The starting design was an 83-residue minibinder whose three helices lay against the target, a bifunctional 2-keto-4-hydroxyglutarate aldolase/2-keto-3-deoxy-6-phosphogluconate aldolase from Bacillales. All structures and binding effects described here were computed, not measured.

Target sequence: MKKWQAIQKVEENKIVAVVRGETKEEAEMIAVGAQKGGIDLLEITFTVPHADKLIEELSERYGSEAVVGAGTVLEPTTARLAILAGASFIVSPHFSLDIAKICNLYQVPYMPGCYTTTEIIEALQAGSDIIKVFPGNMASPSFIKTMNGPVPQAQLMPSGGVSQHNIKEWIQNGAAAVSAGSSLYFDDEESVRQAAAGLVEALNN

Starting binder sequence: SRLPSLDSMTPEERKELVRRRRERQRRFREQLMELLREANGGEIDEAAMKAMFDAQDKLDDAAFAAVLRANGYTEEELAAMGA

Predicted structure:
Amino acid sequence: MKKWQAIQKVEENKIVAVVRGETKEEAEMIAVGAQKGGIDLLEITFTVPHADKLIEELSERYGSEAVVGAGTVLEPTTARLAILAGASFIVSPHFSLDIAKICNLYQVPYMPGCYTTTEIIEALQAGSDIIKVFPGNMASPSFIKTMNGPVPQAQLMPSGGVSQHNIKEWIQNGAAAVSAGSSLYFDDEESVRQAAAGLVEALNN
Amino acid sequence: SRLPSLDSMTPEERKELVRRRRERQRRFREQLMELLREANGGEIDEAAMKAMFDAQDKLDDAAFAAVLRANGYTEEELAAMGA
């Protein structure tokens, strides 16, 4: 998927499913359930066993119907591995210029975790189009609005505690997208689908 | 509508699901801490990271409970499973 197509899908669909699992099969079930529920942005974390193979399989499965990316990417070599496997975006909990350079070279969106104005400015200067708010525990919807005061061009994506009760408030305060994780982690695909569909419905209604 | 897997569970099975979910959160935290130590040559503020993860876990627990409420589970059912 081309870089601008991936970014446009983030902006349009606004919900990224953060996929974890104790096994590749559990992570696959969560990813598939989330997509069936209408979440077309799937971040496969590198804590998943064989995450590179899962990224490859899901990228082939969905083609243009979903954007499959990699999360918990801490080093440039991991970023290159994820891109080689077919990742259409890269997420890290921190900003790394070396990761940004790899992502820019291969024309893959880099969504670094940032919290301070300095980190956000550095990420923008390195060409990051969407910036994850990390750590997410200290952020509130008003934090997005406050941070966009001095840096209105920053496209911020909060994580942690996102639910159907607050998702609209995040967007109304200027969030470009939101990340949803553990609220999706059920033991069966249909329960994951229903939880994902609930978030999508809350966003759109 | 209610979630198929939970709706078919006994109260004890629901408690076990919540316990396993929290154990998965704890194991994920441990995996991420290990990766961060390796990436930073062992130089991370462990106490600050623990505090951050504890706060994040509280937000994630609230979001999970919100999913249950939105799918028709009562406060009594949430309390009974430890959610």

At the binder's N-terminus, L3 rested on target F186, and S5 hydrogen-bonded to target D188 and S191. Helix 2 offered arginines to target E22, E26 and D187, set F28 against target R20 and T47, and reached target L74 through L35 and L36. Helix 3 ran from target F134 and P135 to target F186, which met binder F64, V67 and L68. Each round introduced two substitutions into the template, the best design up to that point. Residues below belong to the binder unless labelled as the target's.

In round 1, swapping L3Q/D60N into the template severely impaired predicted binding. L3 had lain against target F186, S191 and Q194, and D60 against target S182, but the variant could not be placed reliably. A polar amide may be a poor replacement for leucine beside an aromatic ring, although the loss of charge at position 60 could also have mattered.

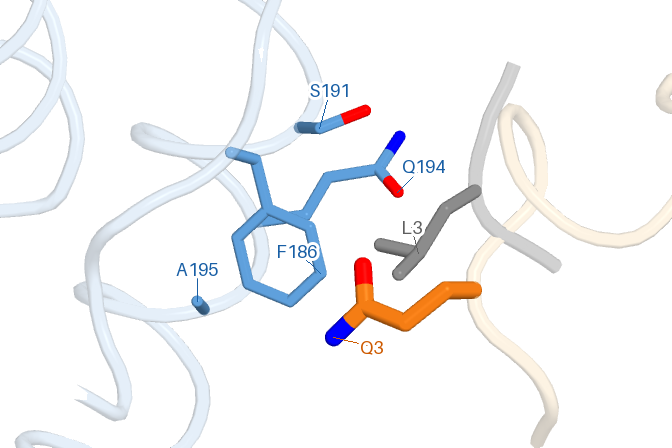
L3Q near target F186, S191 and Q194, with the old side chain in gray, the new one in orange and target residues in blue. Each close-up shows one of several predicted models, with close polar atoms joined by dashes; the text goes by what most predictions agree on, which may be fewer bonds.

In round 2, S8N/F28W was predicted to leave affinity near that of the template. Neither residue at position 8 made a lasting contact. The larger W28 ring kept target R20 but lost T47, and hydrogen bonds from R2 to target Q194 and from Q56 to target N137 disappeared. The site appeared to tolerate a second kind of aromatic ring, but the pair was not adopted.

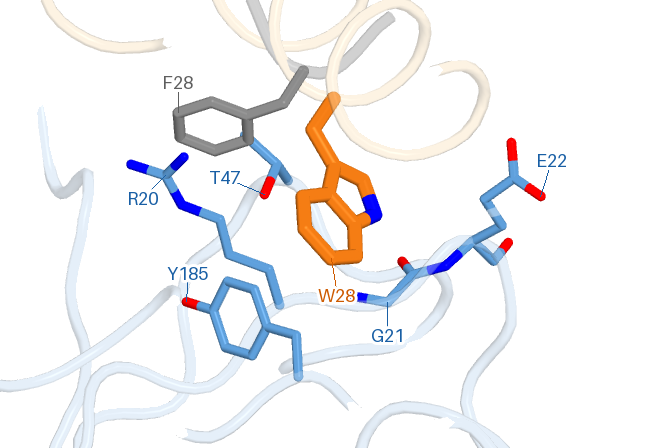
F28W beside target R20, E22 and T47.

With S1N/S5D in round 3, the binder's modelled hold on the target was essentially unchanged, and the template was retained. Position 1 still only grazed target Q194. D5 gave up the serine's hydrogen bonds and put a negative charge beside target D188, while L35 gained contact with target T47. These contacts do not readily explain why the repulsion cost so little.

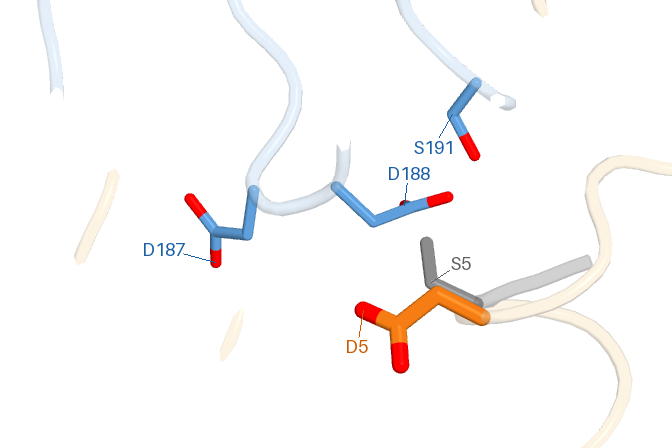
S5D beside target D187, D188 and S191.

Introduced in round 4, L35M/M52Q boosted predicted binding and gave a new template. M35 kept the leucine's contact with target L74 and also reached T72, as suits a longer, flexible hydrophobic chain. Q52 stayed on target P135 but left F134, and S1 replaced R2 as a hydrogen-bond partner of target Q194. Either broader packing at 35 or greater polarity at 52 could have helped.

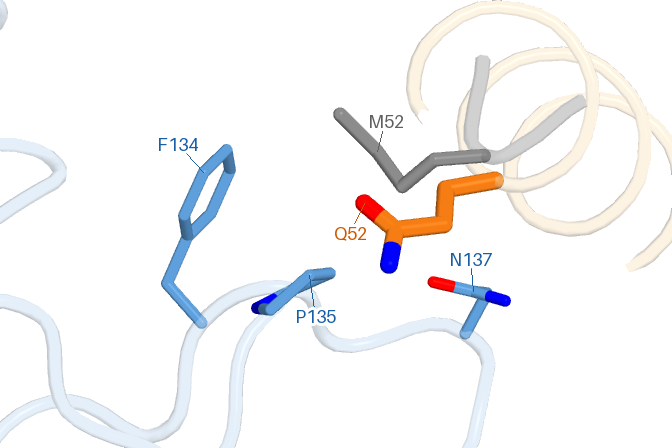
M52Q beside target F134, P135 and N137.

In round 5, R2T/R21M was predicted to reduce affinity sharply relative to the new template, and no dependable binding mode emerged. R2 had only brushed target Q194, whereas R21 had rested on target Y185 and hydrogen-bonded to the backbone of target S182 and Y185. A methionine side chain cannot donate such bonds, which offered a plausible explanation.

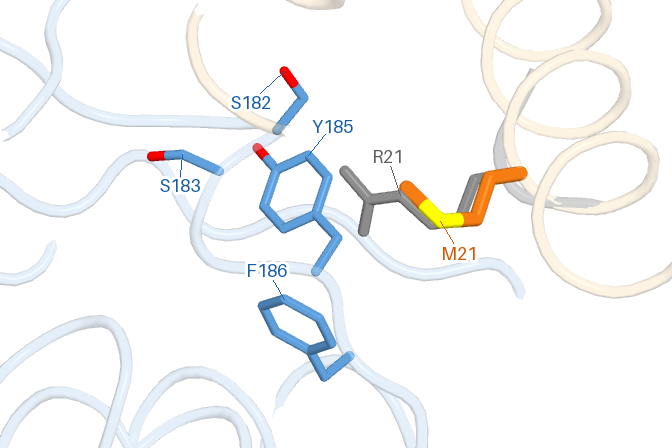
R21M near target S182, Y185 and F186.

With R2K/R21M in round 6, the computed hold loosened. K2 remained marginal at target Q194, M21 made no persistent contact, and the bond from S1 to target Q194 was lost. Two setbacks sharing R21M suggested that the arginine's backbone bonds mattered, while the milder loss here hinted that lysine was better tolerated than threonine at position 2. Both arginines were retained.

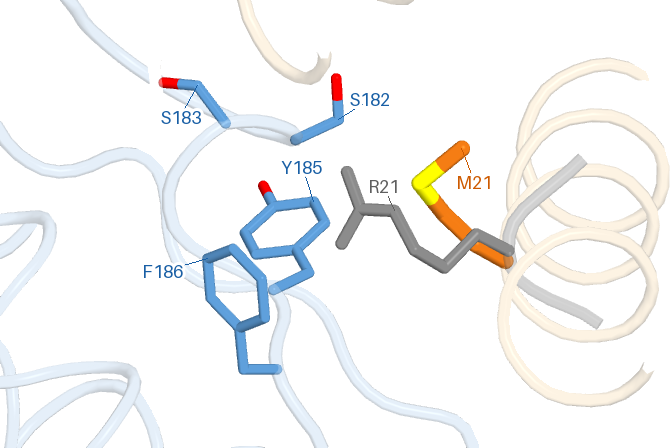
R21M with target S182, S183 and Y185.

Placed in the template in round 7, Q31E/D60Y greatly weakened predicted binding and left the binder's position uncertain. Q31 had touched target T47, and D60 had hydrogen-bonded to the backbone of target G161. Tyrosine may have been too bulky so close to that loop, although the new negative charge at 31 could not be excluded as a cause.

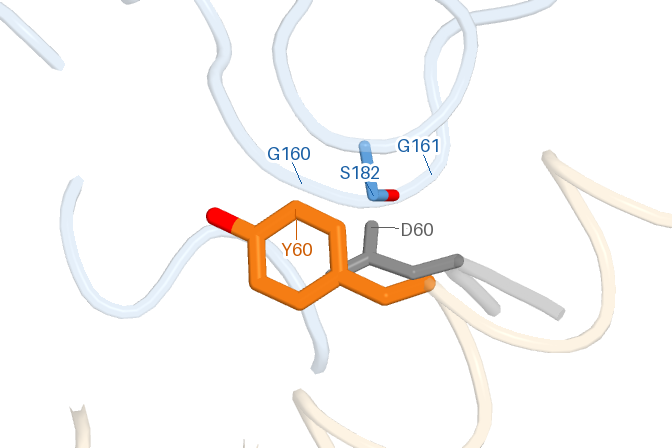
D60Y near target G160, G161 and S182.

In round 8, Q52L/L68K was predicted to lower affinity far below the template's. Q52 had contacted target P135 and L68 target F186, but the variant yielded no trustworthy complex. Because position 52 had already accommodated a hydrophobic methionine, the likelier cause was a charged lysine beside the target's aromatic ring.

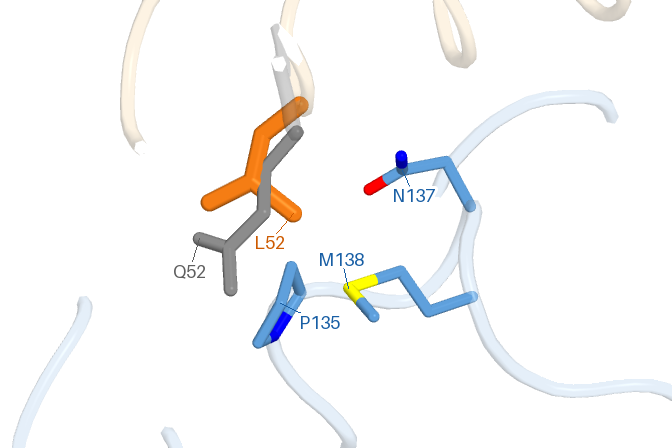
Q52L near target P135, N137 and M138.

With F28L/L32S in round 9, the modelled hold loosened markedly, and the binder again lacked a well-defined placement. F28 had covered target R20 and T47, while L32 had only skimmed target T72. Shrinking both side chains, one helical turn apart, probably removed too much nonpolar surface from this face of helix 2.

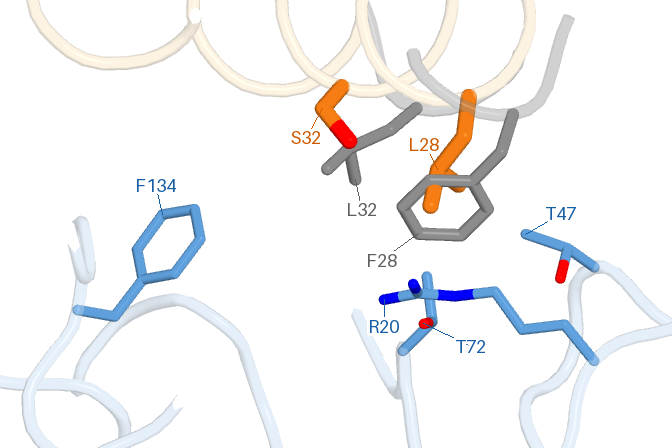
F28L and L32S near target R20, T47 and T72.

Swapped into the template in round 10, M9A/R24N did not appreciably alter predicted binding and was not carried forward. A9 lost a marginal contact with target D187. N24 still lay against target E22 but gave up the salt bridges to target E26 and D187, suggesting that these charge pairs contributed little net benefit, as is common when water competes for them.

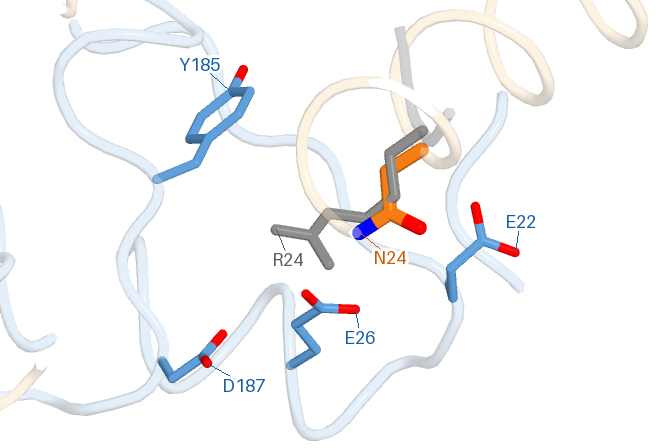
R24N beside target E22, E26 and D187.

In round 11, R24N/A63F was predicted to reduce affinity drastically compared with the template, and no reliable pose was found. R24N had just been tolerated alongside M9A, which pointed toward A63F. A63 had sat directly against target G161, and so close an approach to the backbone probably left no room for a phenyl ring.

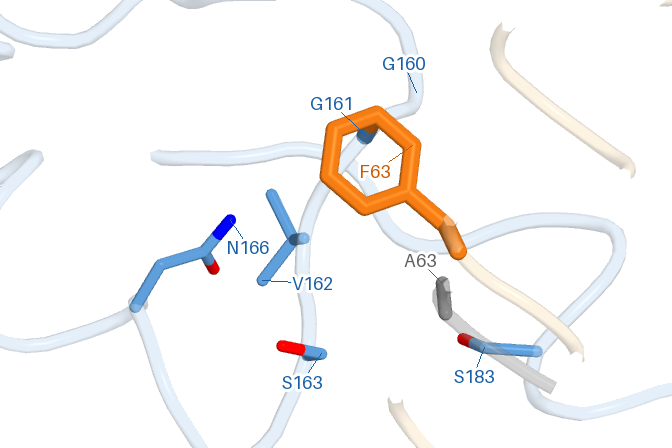
A63F near target G160, G161, V162 and S163.

With R24K/V67M in round 12, the predicted hold tightened substantially, and the variant became the template. K24 preserved the contact with target E22 and both salt bridges, and M67 met target S183, F186 and A195, as valine had. Methionine may have filled that patch more completely, but the unchanged partners neither explained the size of the gain nor assigned it to one substitution.

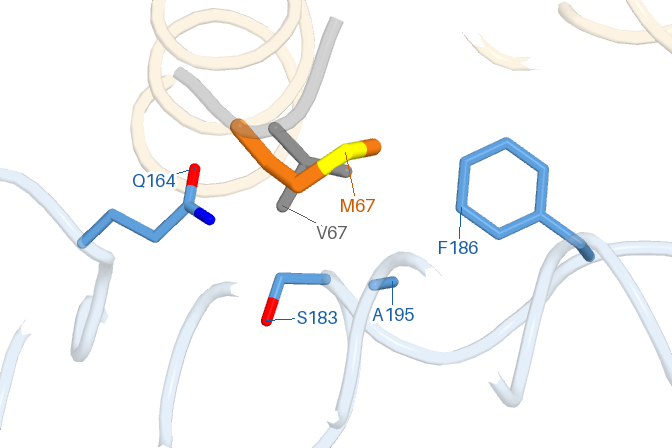
V67M among target Q164, S183, F186 and A195.

Introduced into this template in round 13, K24R/A70H impaired computed binding. R24 kept the salt bridges but no longer rested on target E22. H70 added a hydrogen bond to target Q164, which alanine had simply touched, while M67 lost target S183 and A195. The new bond may not have repaid the lost packing, although the return to arginine could also have contributed.

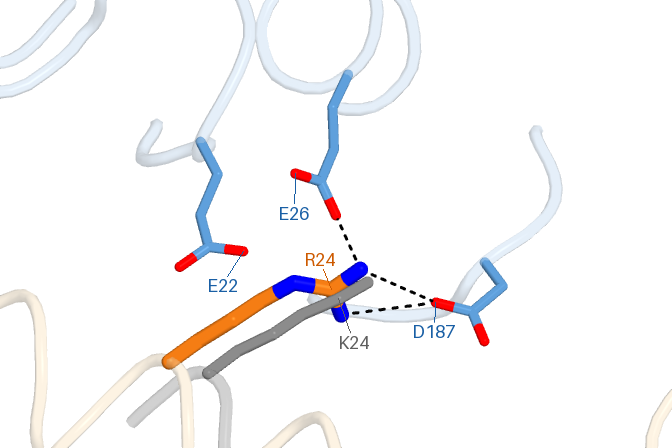
K24R beside target E22, E26 and D187.

In round 14, M35I/A39Q was predicted to cut affinity steeply relative to the template. I35 kept target L74 but lost T47, and Q39 exchanged the alanine's packing against target L74 and E75 for a hydrogen bond to target H94. Q31 also left target T47, while new contacts formed elsewhere. A branched residue at 35 or a larger one at 39 may have pushed the helix into a less favorable position.

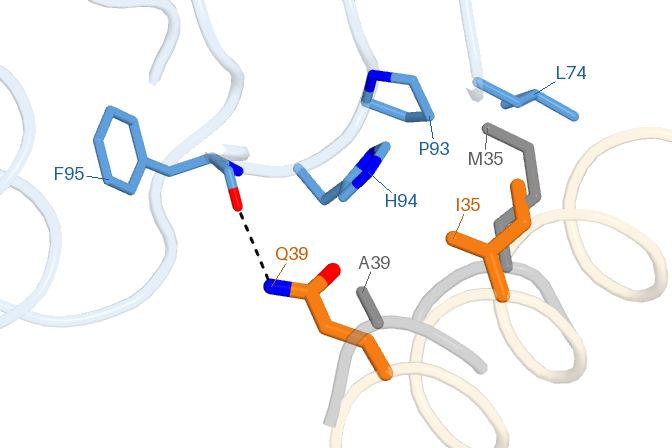
M35I and A39Q near target L74, P93 and H94, with the old binder superposed on the new pose.

With F28D/A66F in round 15, the modelled hold slackened greatly. F66 reached target S163 and H165 from a position that had made little contact. D28, however, scarcely met target R20 and lost T47, and Q31 lost its bond to the backbone of target T47. Despite its complementary charge, aspartate apparently could not replace a ring lying against the target's arginine.

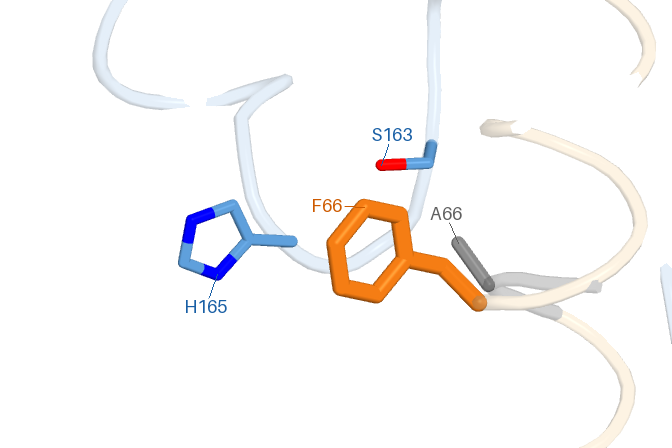
A66F beside target S163 and H165.

Swapped into the template in round 16, Q31K/F64Y boosted predicted binding, and both substitutions were carried forward. K31 retained the packing and backbone hydrogen bond at target T47, and Y64 stayed on target F186. Nearby, D60 gained a hydrogen bond to target S182, and M67 exchanged target F186 for S163. The benefit may have come from this resettling, since both new residues kept the old partners.

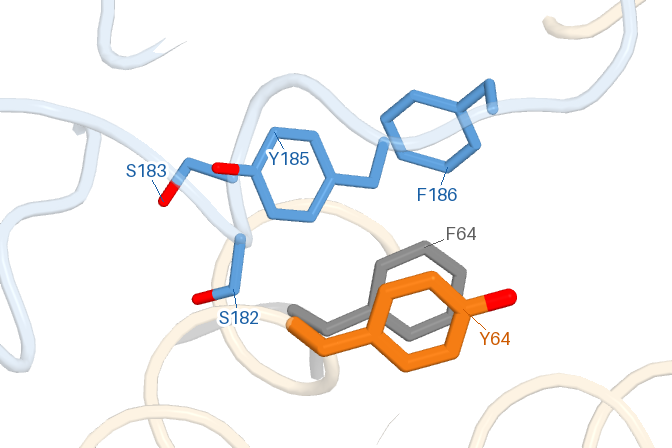
F64Y beside target S182, Y185 and F186.

In round 17, F28W/L36M was predicted to preserve the affinity of the updated template and was not adopted. W28 kept target R20 and T47 and added a hydrogen bond to the latter, while M36 stayed on target L74. The loss of contact between M49 and target H94, and of a bond from the D60 backbone to target S182, may have offset any gain.

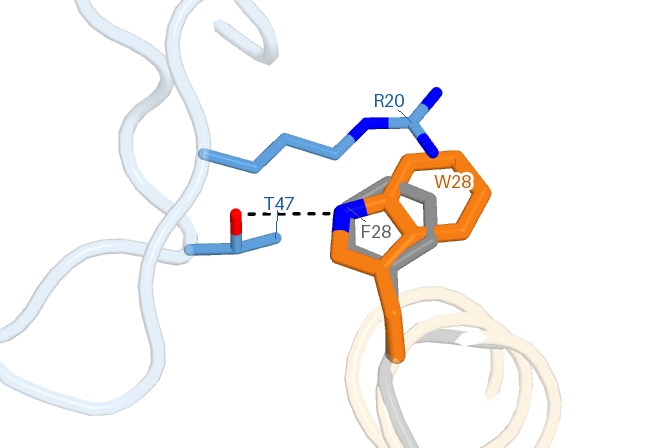
F28W against target R20 and T47.

With F28W/M67Q in round 18, the computed hold was about the same, and the template stood. W28 again hydrogen-bonded to target T47. Q67 traded the methionine's packing against target S163, A195 and L199 for hydrogen bonds to target Q164 and the A195 backbone. This partly polar site therefore seemed to accept a long, unbranched side chain of either character.

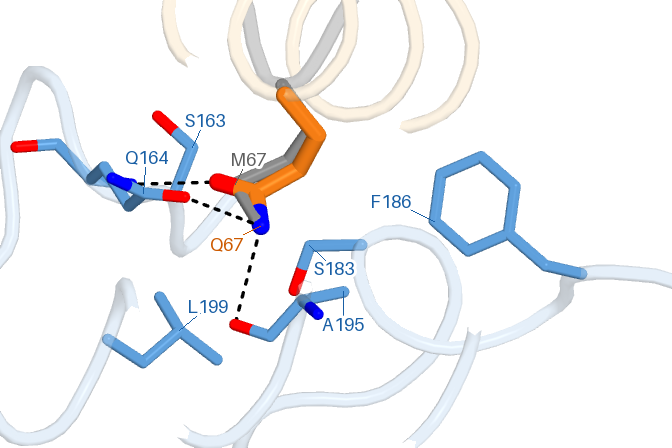
M67Q among target Q164, S183, A195 and L199.

The best design overall was that of round 16, which carried R24K/Q31K/L35M/M52Q/F64Y/V67M. It was predicted to bind far better than the starting design, and its interface was modelled with confidence.

Final binder sequence: SRLPSLDSMTPEERKELVRRRREKQRRFREKLMEMLREANGGEIDEAAMKAQFDAQDKLDDAAYAAMLRANGYTEEELAAMGA

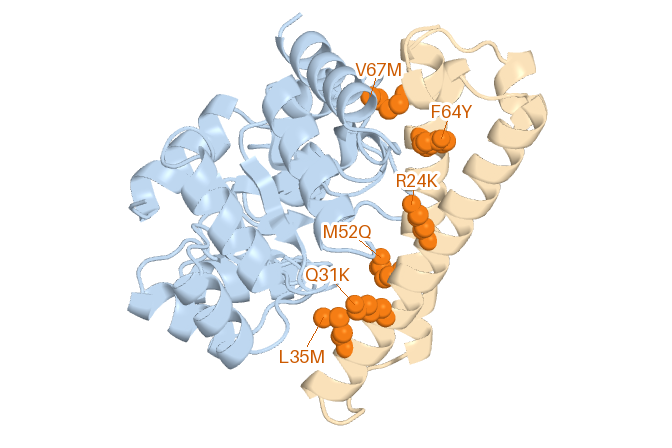
The final complex, with the target in pale blue, the binder in pale orange and side chains that differ from the start as orange spheres.

Because substitutions came in pairs, preferences at single positions remain inferences. On helix 2, the predictions favored an aromatic ring at 28 against target R20 and T47, a long hydrogen-bond donor such as lysine at 31, and methionine at 35 with a small residue at 39 near target L74. They also favored keeping R21. Lysine at 24 belonged to the most beneficial pair, although salt bridges there appeared dispensable. On helix 3, they favored glutamine at 52, aspartate at 60 near target S182, alanine at 63 against target G161, and methionine or glutamine at 67, with L3 and Y64 covering target F186. They disfavored pairs that put bulky rings at 60 or 63, removed the ring at 28, enlarged the alanines at 39 or 70, or replaced L3 or L68 with a polar or charged residue.